# Fitting a minibinder to a BrnT family toxin

How does a small protein cover a greasy patch surrounded by positive charge? This site on a bacterial BrnT family toxin posed that problem, with leucine and valine side chains sharing a helix with arginines, and more aromatic and basic residues nearby. All structures and binding effects here were computed, not measured, and may be mistaken.

The target: MEFEWDLSREVVNVRRHRVTFSEAVESFLDPHGFQLVDAKHSREEQRFYWVGKSEAERILTTRFTRRGKKIRIIGSAEWRKFKRLYHETTKPE

The 67-residue starting binder, our first working design: QKEITKEEAFDEIDSLKEFNDAVDRIPDDDDDESDEEYEISKKAYDEVDAIFANHFDRKGIKVLVNQ

A model of the two together, with the target as the first chain:
Amino acid sequence: MEFEWDLSREVVNVRRHRVTFSEAVESFLDPHGFQLVDAKHSREEQRFYWVGKSEAERILTTRFTRRGKKIRIIGSAEWRKFKRLYHETTKPE
Amino acid sequence: QKEITKEEAFDEIDSLKEFNDAVDRIPDDDDDESDEEYEISKKAYDEVDAIFANHFDRKGIKVLVNQ
């Protein structure tokens, strides 16, 4: 799995959300993570969300697109709605 | 050429007024960003990218891009 992003997007993301895209990459390795389709924003290029836990134990929602075999990261943050969804779908039995 | 990490570069740029002013011009990227908002923001991000690059280029500093 190969990732790419613009530094300008990452620096703003760190300023606004305190999340590097390097940490967002960690969340893609979460075996309990899941992908959602952003149907609203998928007209010319499909946009997705990945919800997953980083090594720092933060539950991140990462906006991304796919370009060939690469995942292009657009943004990542701790959003309450998706953090709640993560816990609901991964509760111990 | 002096080299610094991404994290060190972000800490340094954090104190620059020009950079902060440019970031403040970018529309908020809440969880309901539209395609229109995304496209409008691309031009604003180009400005931020130029400020970031020029700052370190003028100092002869290479920012290491890891991971």
């Amino acid at each position: 799995m190969e990732f790419e992003w613009d530094l300008s997007r990452e620096v703003v993301n760190v300023r606004r959300h305190r999340v590097t895209f390097s940490e967002a990459v960690e969340s893609f390795l979460d075996p309990h993570g899941f992908q959602l389709v952003d149907a609203k924003h998928s007209r010319e290029e499909q946009r997705f969300y990945w919800v997953g836990k980083s090594e720092a134990e933060r539950i991140l929602t990462t906006r991304f697109t796919r370009r060939g075999k690469k995942i292009r990261i657009i943004g990542s943050a701790e959003w309450r709605k998706f953090k709640r969804l993560y816990h609901e779908t991964t509760k111990p039995e | 050429q002096k080299e610094i990490t991404k994290e060190e570069a972000f800490d340094e740029i954090d104190s620059l007024k020009e950079f902060n002013d440019a970031v403040d011009r970018i529309p908020d990227d809440d969880d309901d960003e539209s395609d229109e908002e995304y496209e409008i923001s691309k031009k604003a991000y180009d400005e931020v990218d130029a400020i970031f690059a020029n700052h370190f280029d003028r100092k002869g500093i290479k920012v290491l891009v890891n991971q």

## 1. Asp14 to Phe, Asn20 to Gln, Tyr45 to His

These three substitutions left predicted binding essentially unchanged and were not kept. Phe14 traded a salt bridge to the target's Arg15 for packing against Val11, Val14 and Arg15. Meanwhile, position 20 lost its hydrogen bond to target Arg15, and position 45 its contact with Val12, so gains and losses may have cancelled.

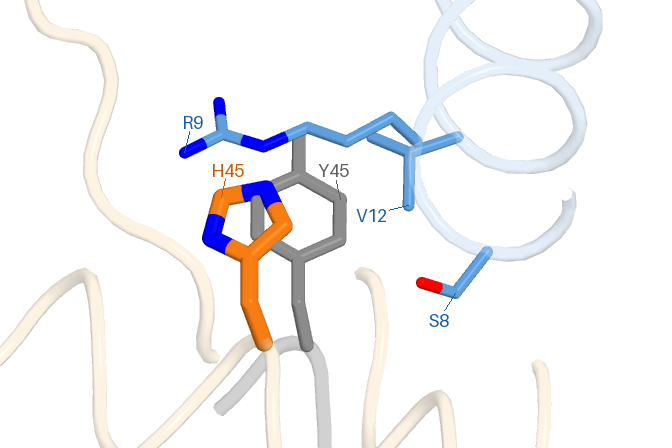
Tyr45 to His, old side chain gray and new orange, beside target Ser8, Arg9 and Val12 in blue. In every panel, a dashed line is a polar contact in that particular model; only those that persist from model to model count as bonds in the text.

## 2. Glu33 to Leu

Glu33 to Leu scored above the start and became the working design. This loop position gave up a salt bridge to target Arg63, and its backbone hydrogen bond moved from His41 to Arg43. The binder's Tyr38 also reached target Arg43, and Val48 met Ser8 and Val12, suggesting an indirect benefit.

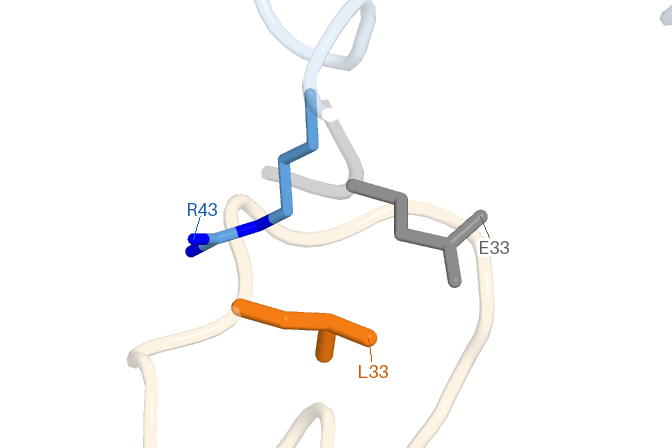
Glu33 to Leu near target Arg43, with the old binder overlaid on the new pose.

## 3. Ile26 to Met, Asp28 to Pro, Asp31 to Phe, Tyr45 to Phe

This variant underperformed in silico and was dropped. In the loop, Phe31 found the target's Tyr49, Trp79, Lys81 and Phe82, but binder positions 23 and 26 lost their backbone hydrogen bonds to target Arg16. That loss may have outweighed the new packing, though no substitution was isolated.

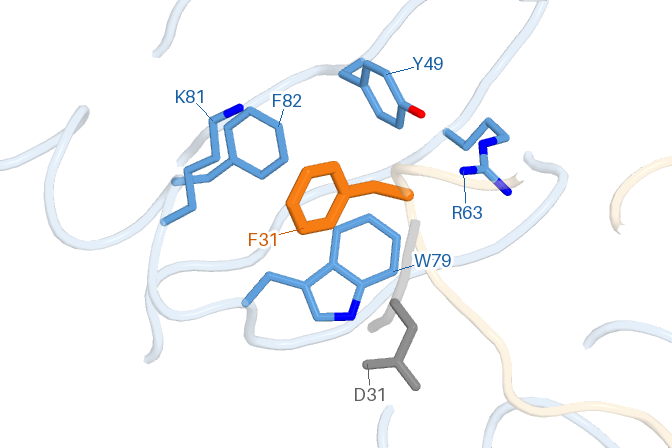
Asp31 to Phe, overlaid on the new pose, near target Tyr49, Trp79, Lys81 and Phe82.

## 4. Asp29 to Asn

Asp29 to Asn reduced predicted binding and was set aside. The loop aspartate had held target Arg63 through a salt bridge and a backbone hydrogen bond, whereas asparagine found no lasting partner. Since the two are similar in size, the charge probably mattered in this version of the loop.

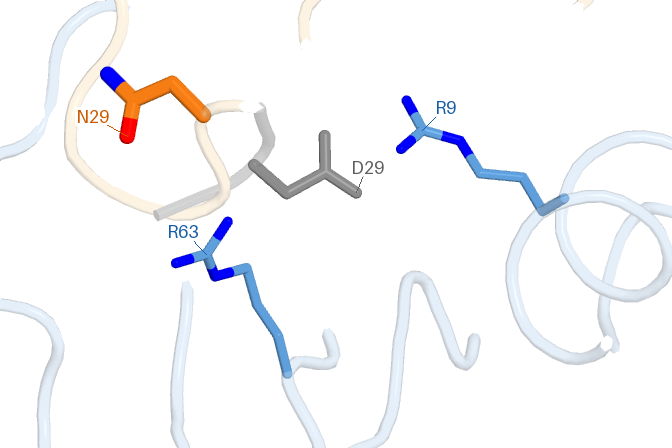
Asp29 to Asn with target Arg9 and Arg63.

## 5. Ser34 to Gly

With Ser34 to Gly, the variant scored below the working design and was discarded. Serine had only grazed target Arg43, so local contacts explained little. Glycine may have loosened the loop, and farther along, the binder's Val48 lost the target's Ser8 and Val12.

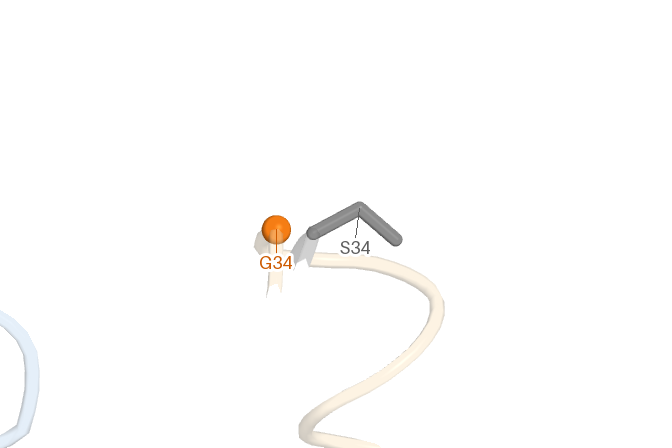
Ser34 to Gly, overlaid on the new pose, with no target residue near enough to draw.

## 6. Asp14 to Phe, Asp30 to Glu, Asp31 to Ile

This combination scored level with the working design, which stayed in place. Phe14 again covered target Val11 and Val14, Glu30 formed salt bridges with Arg16 and Arg63, and Ile31 settled against Tyr49, Trp79 and Phe82. Losing the backbone hydrogen bonds from binder Val23 and Ile26 to target Arg16 perhaps offset those gains.

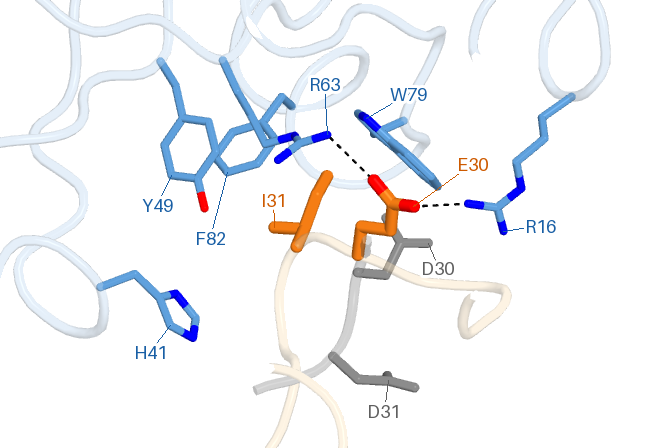
Asp30 to Glu and Asp31 to Ile among target Arg16, Tyr49, Arg63, Trp79 and Phe82.

## 7. Asp14 to Phe, Asp29 to Asn, Asp30 to Glu, Asp31 to Val

Predicted binding improved with these four substitutions, and all were carried forward. Glu30, one carbon longer than aspartate, bridged the target's Arg16 and Arg63 and hydrogen-bonded to His17. Phe14 lay across target Val11, Val14 and Arg15, and Val31 touched Tyr49.

Asn29 again surrendered target Arg63, but Glu30 plausibly took over that job. Only positions 29 and 31 distinguished this variant from the previous one, and their effects were not separated.

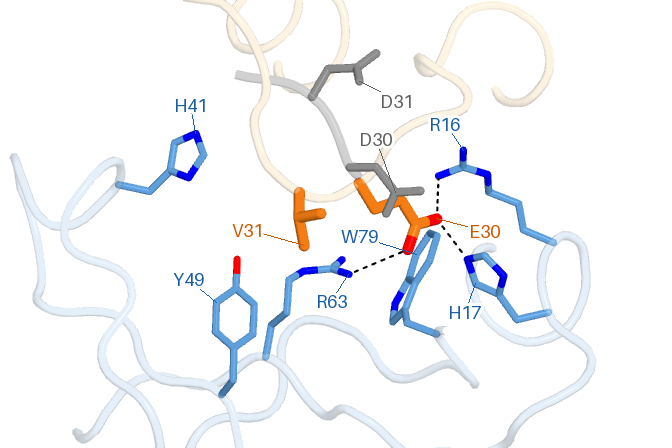
Asp30 to Glu and Asp31 to Val among target Arg16, His17, Tyr49, Arg63 and Trp79.

## 8. Glu7 to Ala, Ala22 to Val, Lys42 to Glu, His55 to Tyr

These substitutions made no clear difference to predicted binding and were left behind. Three stayed clear of the target. The fourth, Glu42 in the third helix, formed salt bridges with target Arg9 and Arg47. Such pairs must compete with water, which might explain the absence of a net gain.

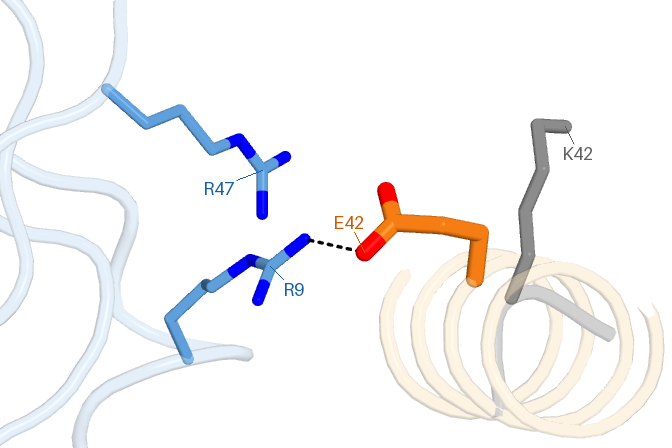
Lys42 to Glu beside target Arg9 and Arg47.

## 9. Ser34 to Trp

Ser34 to Trp was expected to give a weaker binder and was not adopted. The large ring contacted a broad patch including target His41, Arg47, Tyr49 and Arg63. However, the binder shifted, its Ile13 leaving target Val11 and its Phe19 leaving Val12 and Arg15. Accommodating the bulk apparently cost helical packing.

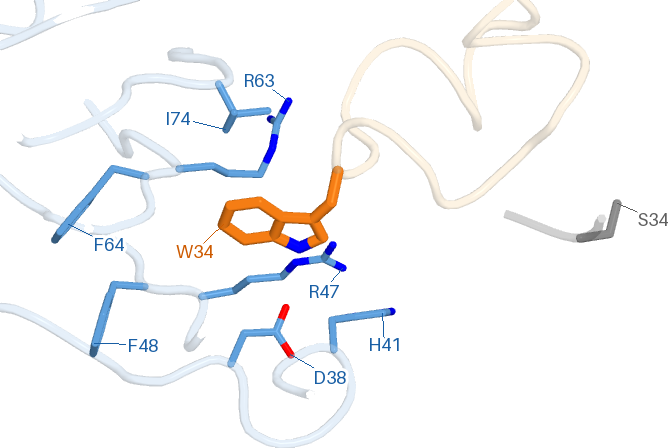
Ser34 to Trp, overlaid on the new pose, near target His41, Arg47, Arg63, Phe64 and Ile74.

## 10. Phe14 to Ile, Glu30 to Asn, Leu33 to Asp

This variant scored far below the working design and was rejected. Ile14 only brushed target Val11, Asn30 lacked the salt bridges to Arg16 and Arg63 and the bond to His17, and Asp33 lost a backbone hydrogen bond to Lys40. Weakening nonpolar and charged contacts together probably explained the large drop.

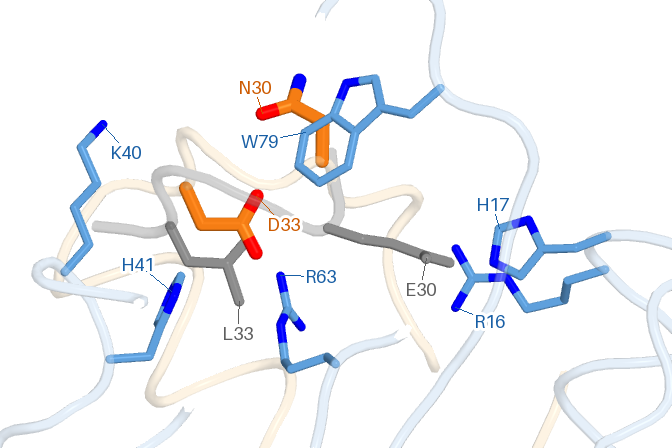
Glu30 to Asn and Leu33 to Asp with target Arg16, His17, Lys40, His41, Arg63 and Trp79.

## 11. Phe10 to Tyr, Asp24 to Glu, Tyr45 to Arg, Phe52 to Tyr

Together these reduced predicted binding, and none was retained. Arg45 was a likely contributor, since it abandoned target Val12 and put positive charge near Arg9, Arg16 and Arg63. The other changes looked milder: Tyr10 lost target Glu10, Glu24 preserved the bridge to Arg15, and Tyr52 gained Val11.

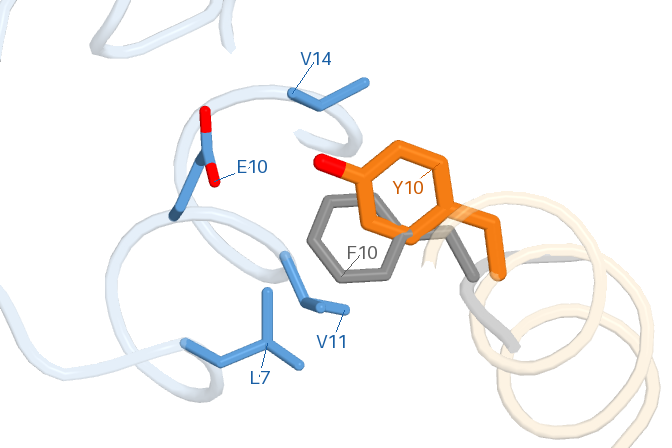
Phe10 to Tyr beside target Leu7, Glu10, Val11 and Val14.

## 12. Phe19 to Tyr

Phe19 to Tyr scored about the same as the working design and was not kept. Phenylalanine in the second helix had rested against target Val11, Val12 and Arg15, while tyrosine merely skimmed the valines. New hydrogen bonds from the binder's loop to target Tyr49 and His41 may have compensated.

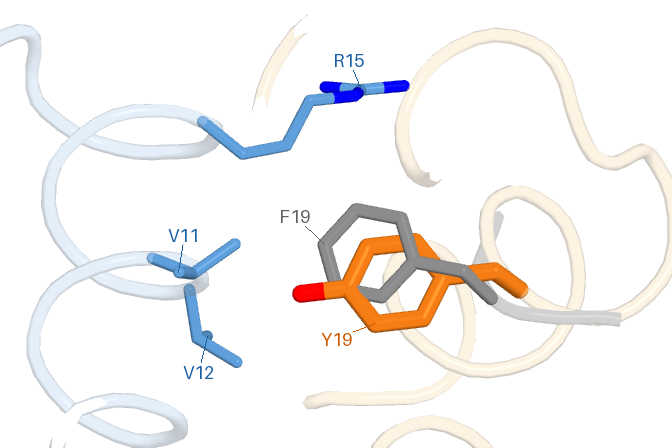
Phe19 to Tyr beside target Val11, Val12 and Arg15.

## 13. Phe52 to Val

After Phe52 to Val, predicted binding was essentially unchanged, and phenylalanine stayed. The smaller side chain in the third helix lost target Leu7 and hardly reached Ser8. The contacts did not explain why this was tolerated.

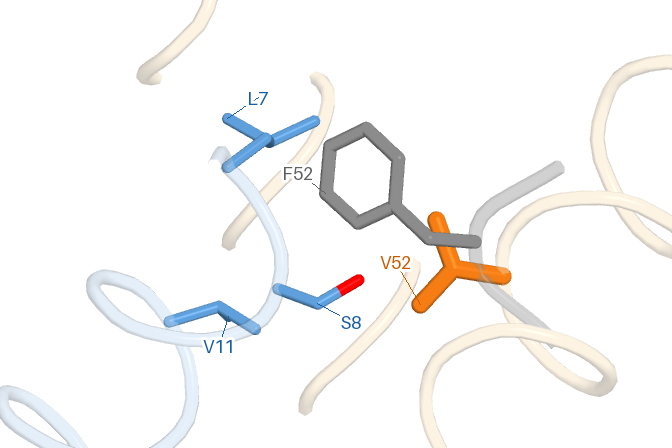
Phe52 to Val near target Leu7, Ser8 and Val11.

## 14. Asn20 to Gln

Asn20 to Gln roughly matched the working design in silico and was passed over. The target's Arg15 lost both its hydrogen bond to this position and its salt bridge to binder Asp24. Those links may have been dispensable, or balanced by new packing against target Arg47 and Arg63.

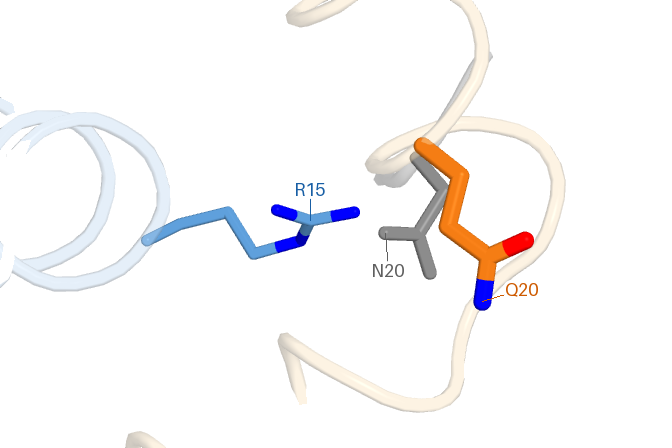
Asn20 to Gln near target Arg15.

## 15. Ile13 to Met, Asp28 to Leu, Phe52 to Trp

This variant outperformed the working design in silico and replaced it. Trp52 kept target Leu7 and Ser8 and extended to Val11. Met13 preserved its own contact with that valine, and Leu28 remained at the fringe. Broader nonpolar coverage may have helped, but Tyr52 had also reached Val11 in a variant that scored lower, and no substitution could be credited alone.

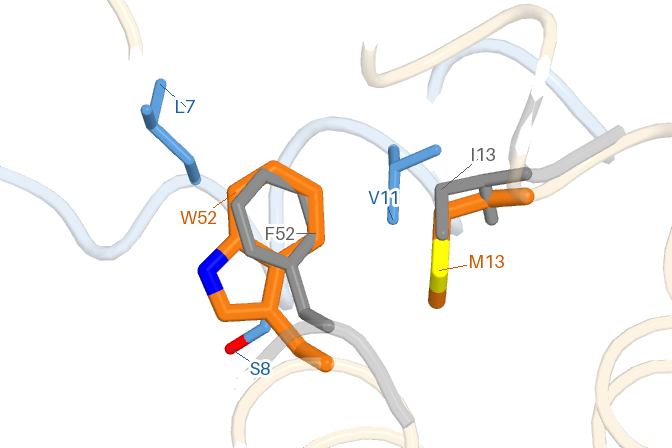
Phe52 to Trp and Ile13 to Met around target Leu7, Ser8 and Val11.

## 16. Leu33 to Gln, Val48 to Trp, Asp49 to Tyr

These substitutions were expected to give a far weaker binder and were discarded. Gln33 lost a backbone hydrogen bond to target His41, the binder's new Tyr49 lost the hydrogen bond to target Ser8, and Trp48 exchanged Val12 for Val11. The binder shifted, suggesting that two large rings crowded this face of its third helix.

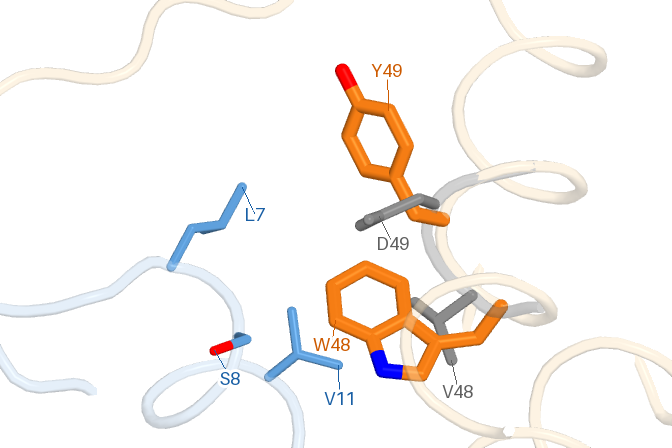
Val48 to Trp and Asp49 to Tyr, overlaid on the new pose, near target Leu7, Ser8 and Val11.

## The resulting design

Variant 15 was the best overall, scoring far above the start with a confidently predicted interface. It carried Ile13 to Met, Asp14 to Phe, Asp28 to Leu, Asp29 to Asn, Asp30 to Glu, Asp31 to Val, Glu33 to Leu and Phe52 to Trp.

Its sequence: QKEITKEEAFDEMFSLKEFNDAVDRIPLNEVDLSDEEYEISKKAYDEVDAIWANHFDRKGIKVLVNQ

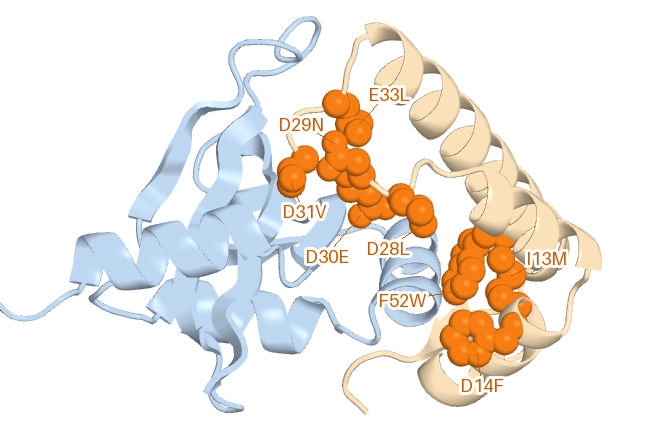
The final complex, target pale blue and binder pale orange, with substituted side chains as orange spheres.

## What the predictions favored

The predictions favored nonpolar side chains over the target's Leu7, Val11, Val12 and Val14. The binder supplied aromatics at 10, 14, 19, 45 and 52, methionine at 13, and compact valines at 23 and 48, although tyrosine at 19 and valine at 52 were tolerated.

In the binder's loop, they favored an acid within reach of target Arg63, first Asp29 and later Glu30, which also engaged Arg16 and His17. Beside it, the best design placed nonpolar Val31 against target Tyr49, Trp79 and Phe82, and leucine was preferred to glutamate at 33.

They disfavored glycine or tryptophan in place of binder Ser34. Judging from combined substitutions, they also argued against positive charge at 45, bulky rings at 48 and 49, and giving up Phe14 and Glu30 together. New contacts often brought no predicted gain when existing ones were lost in exchange.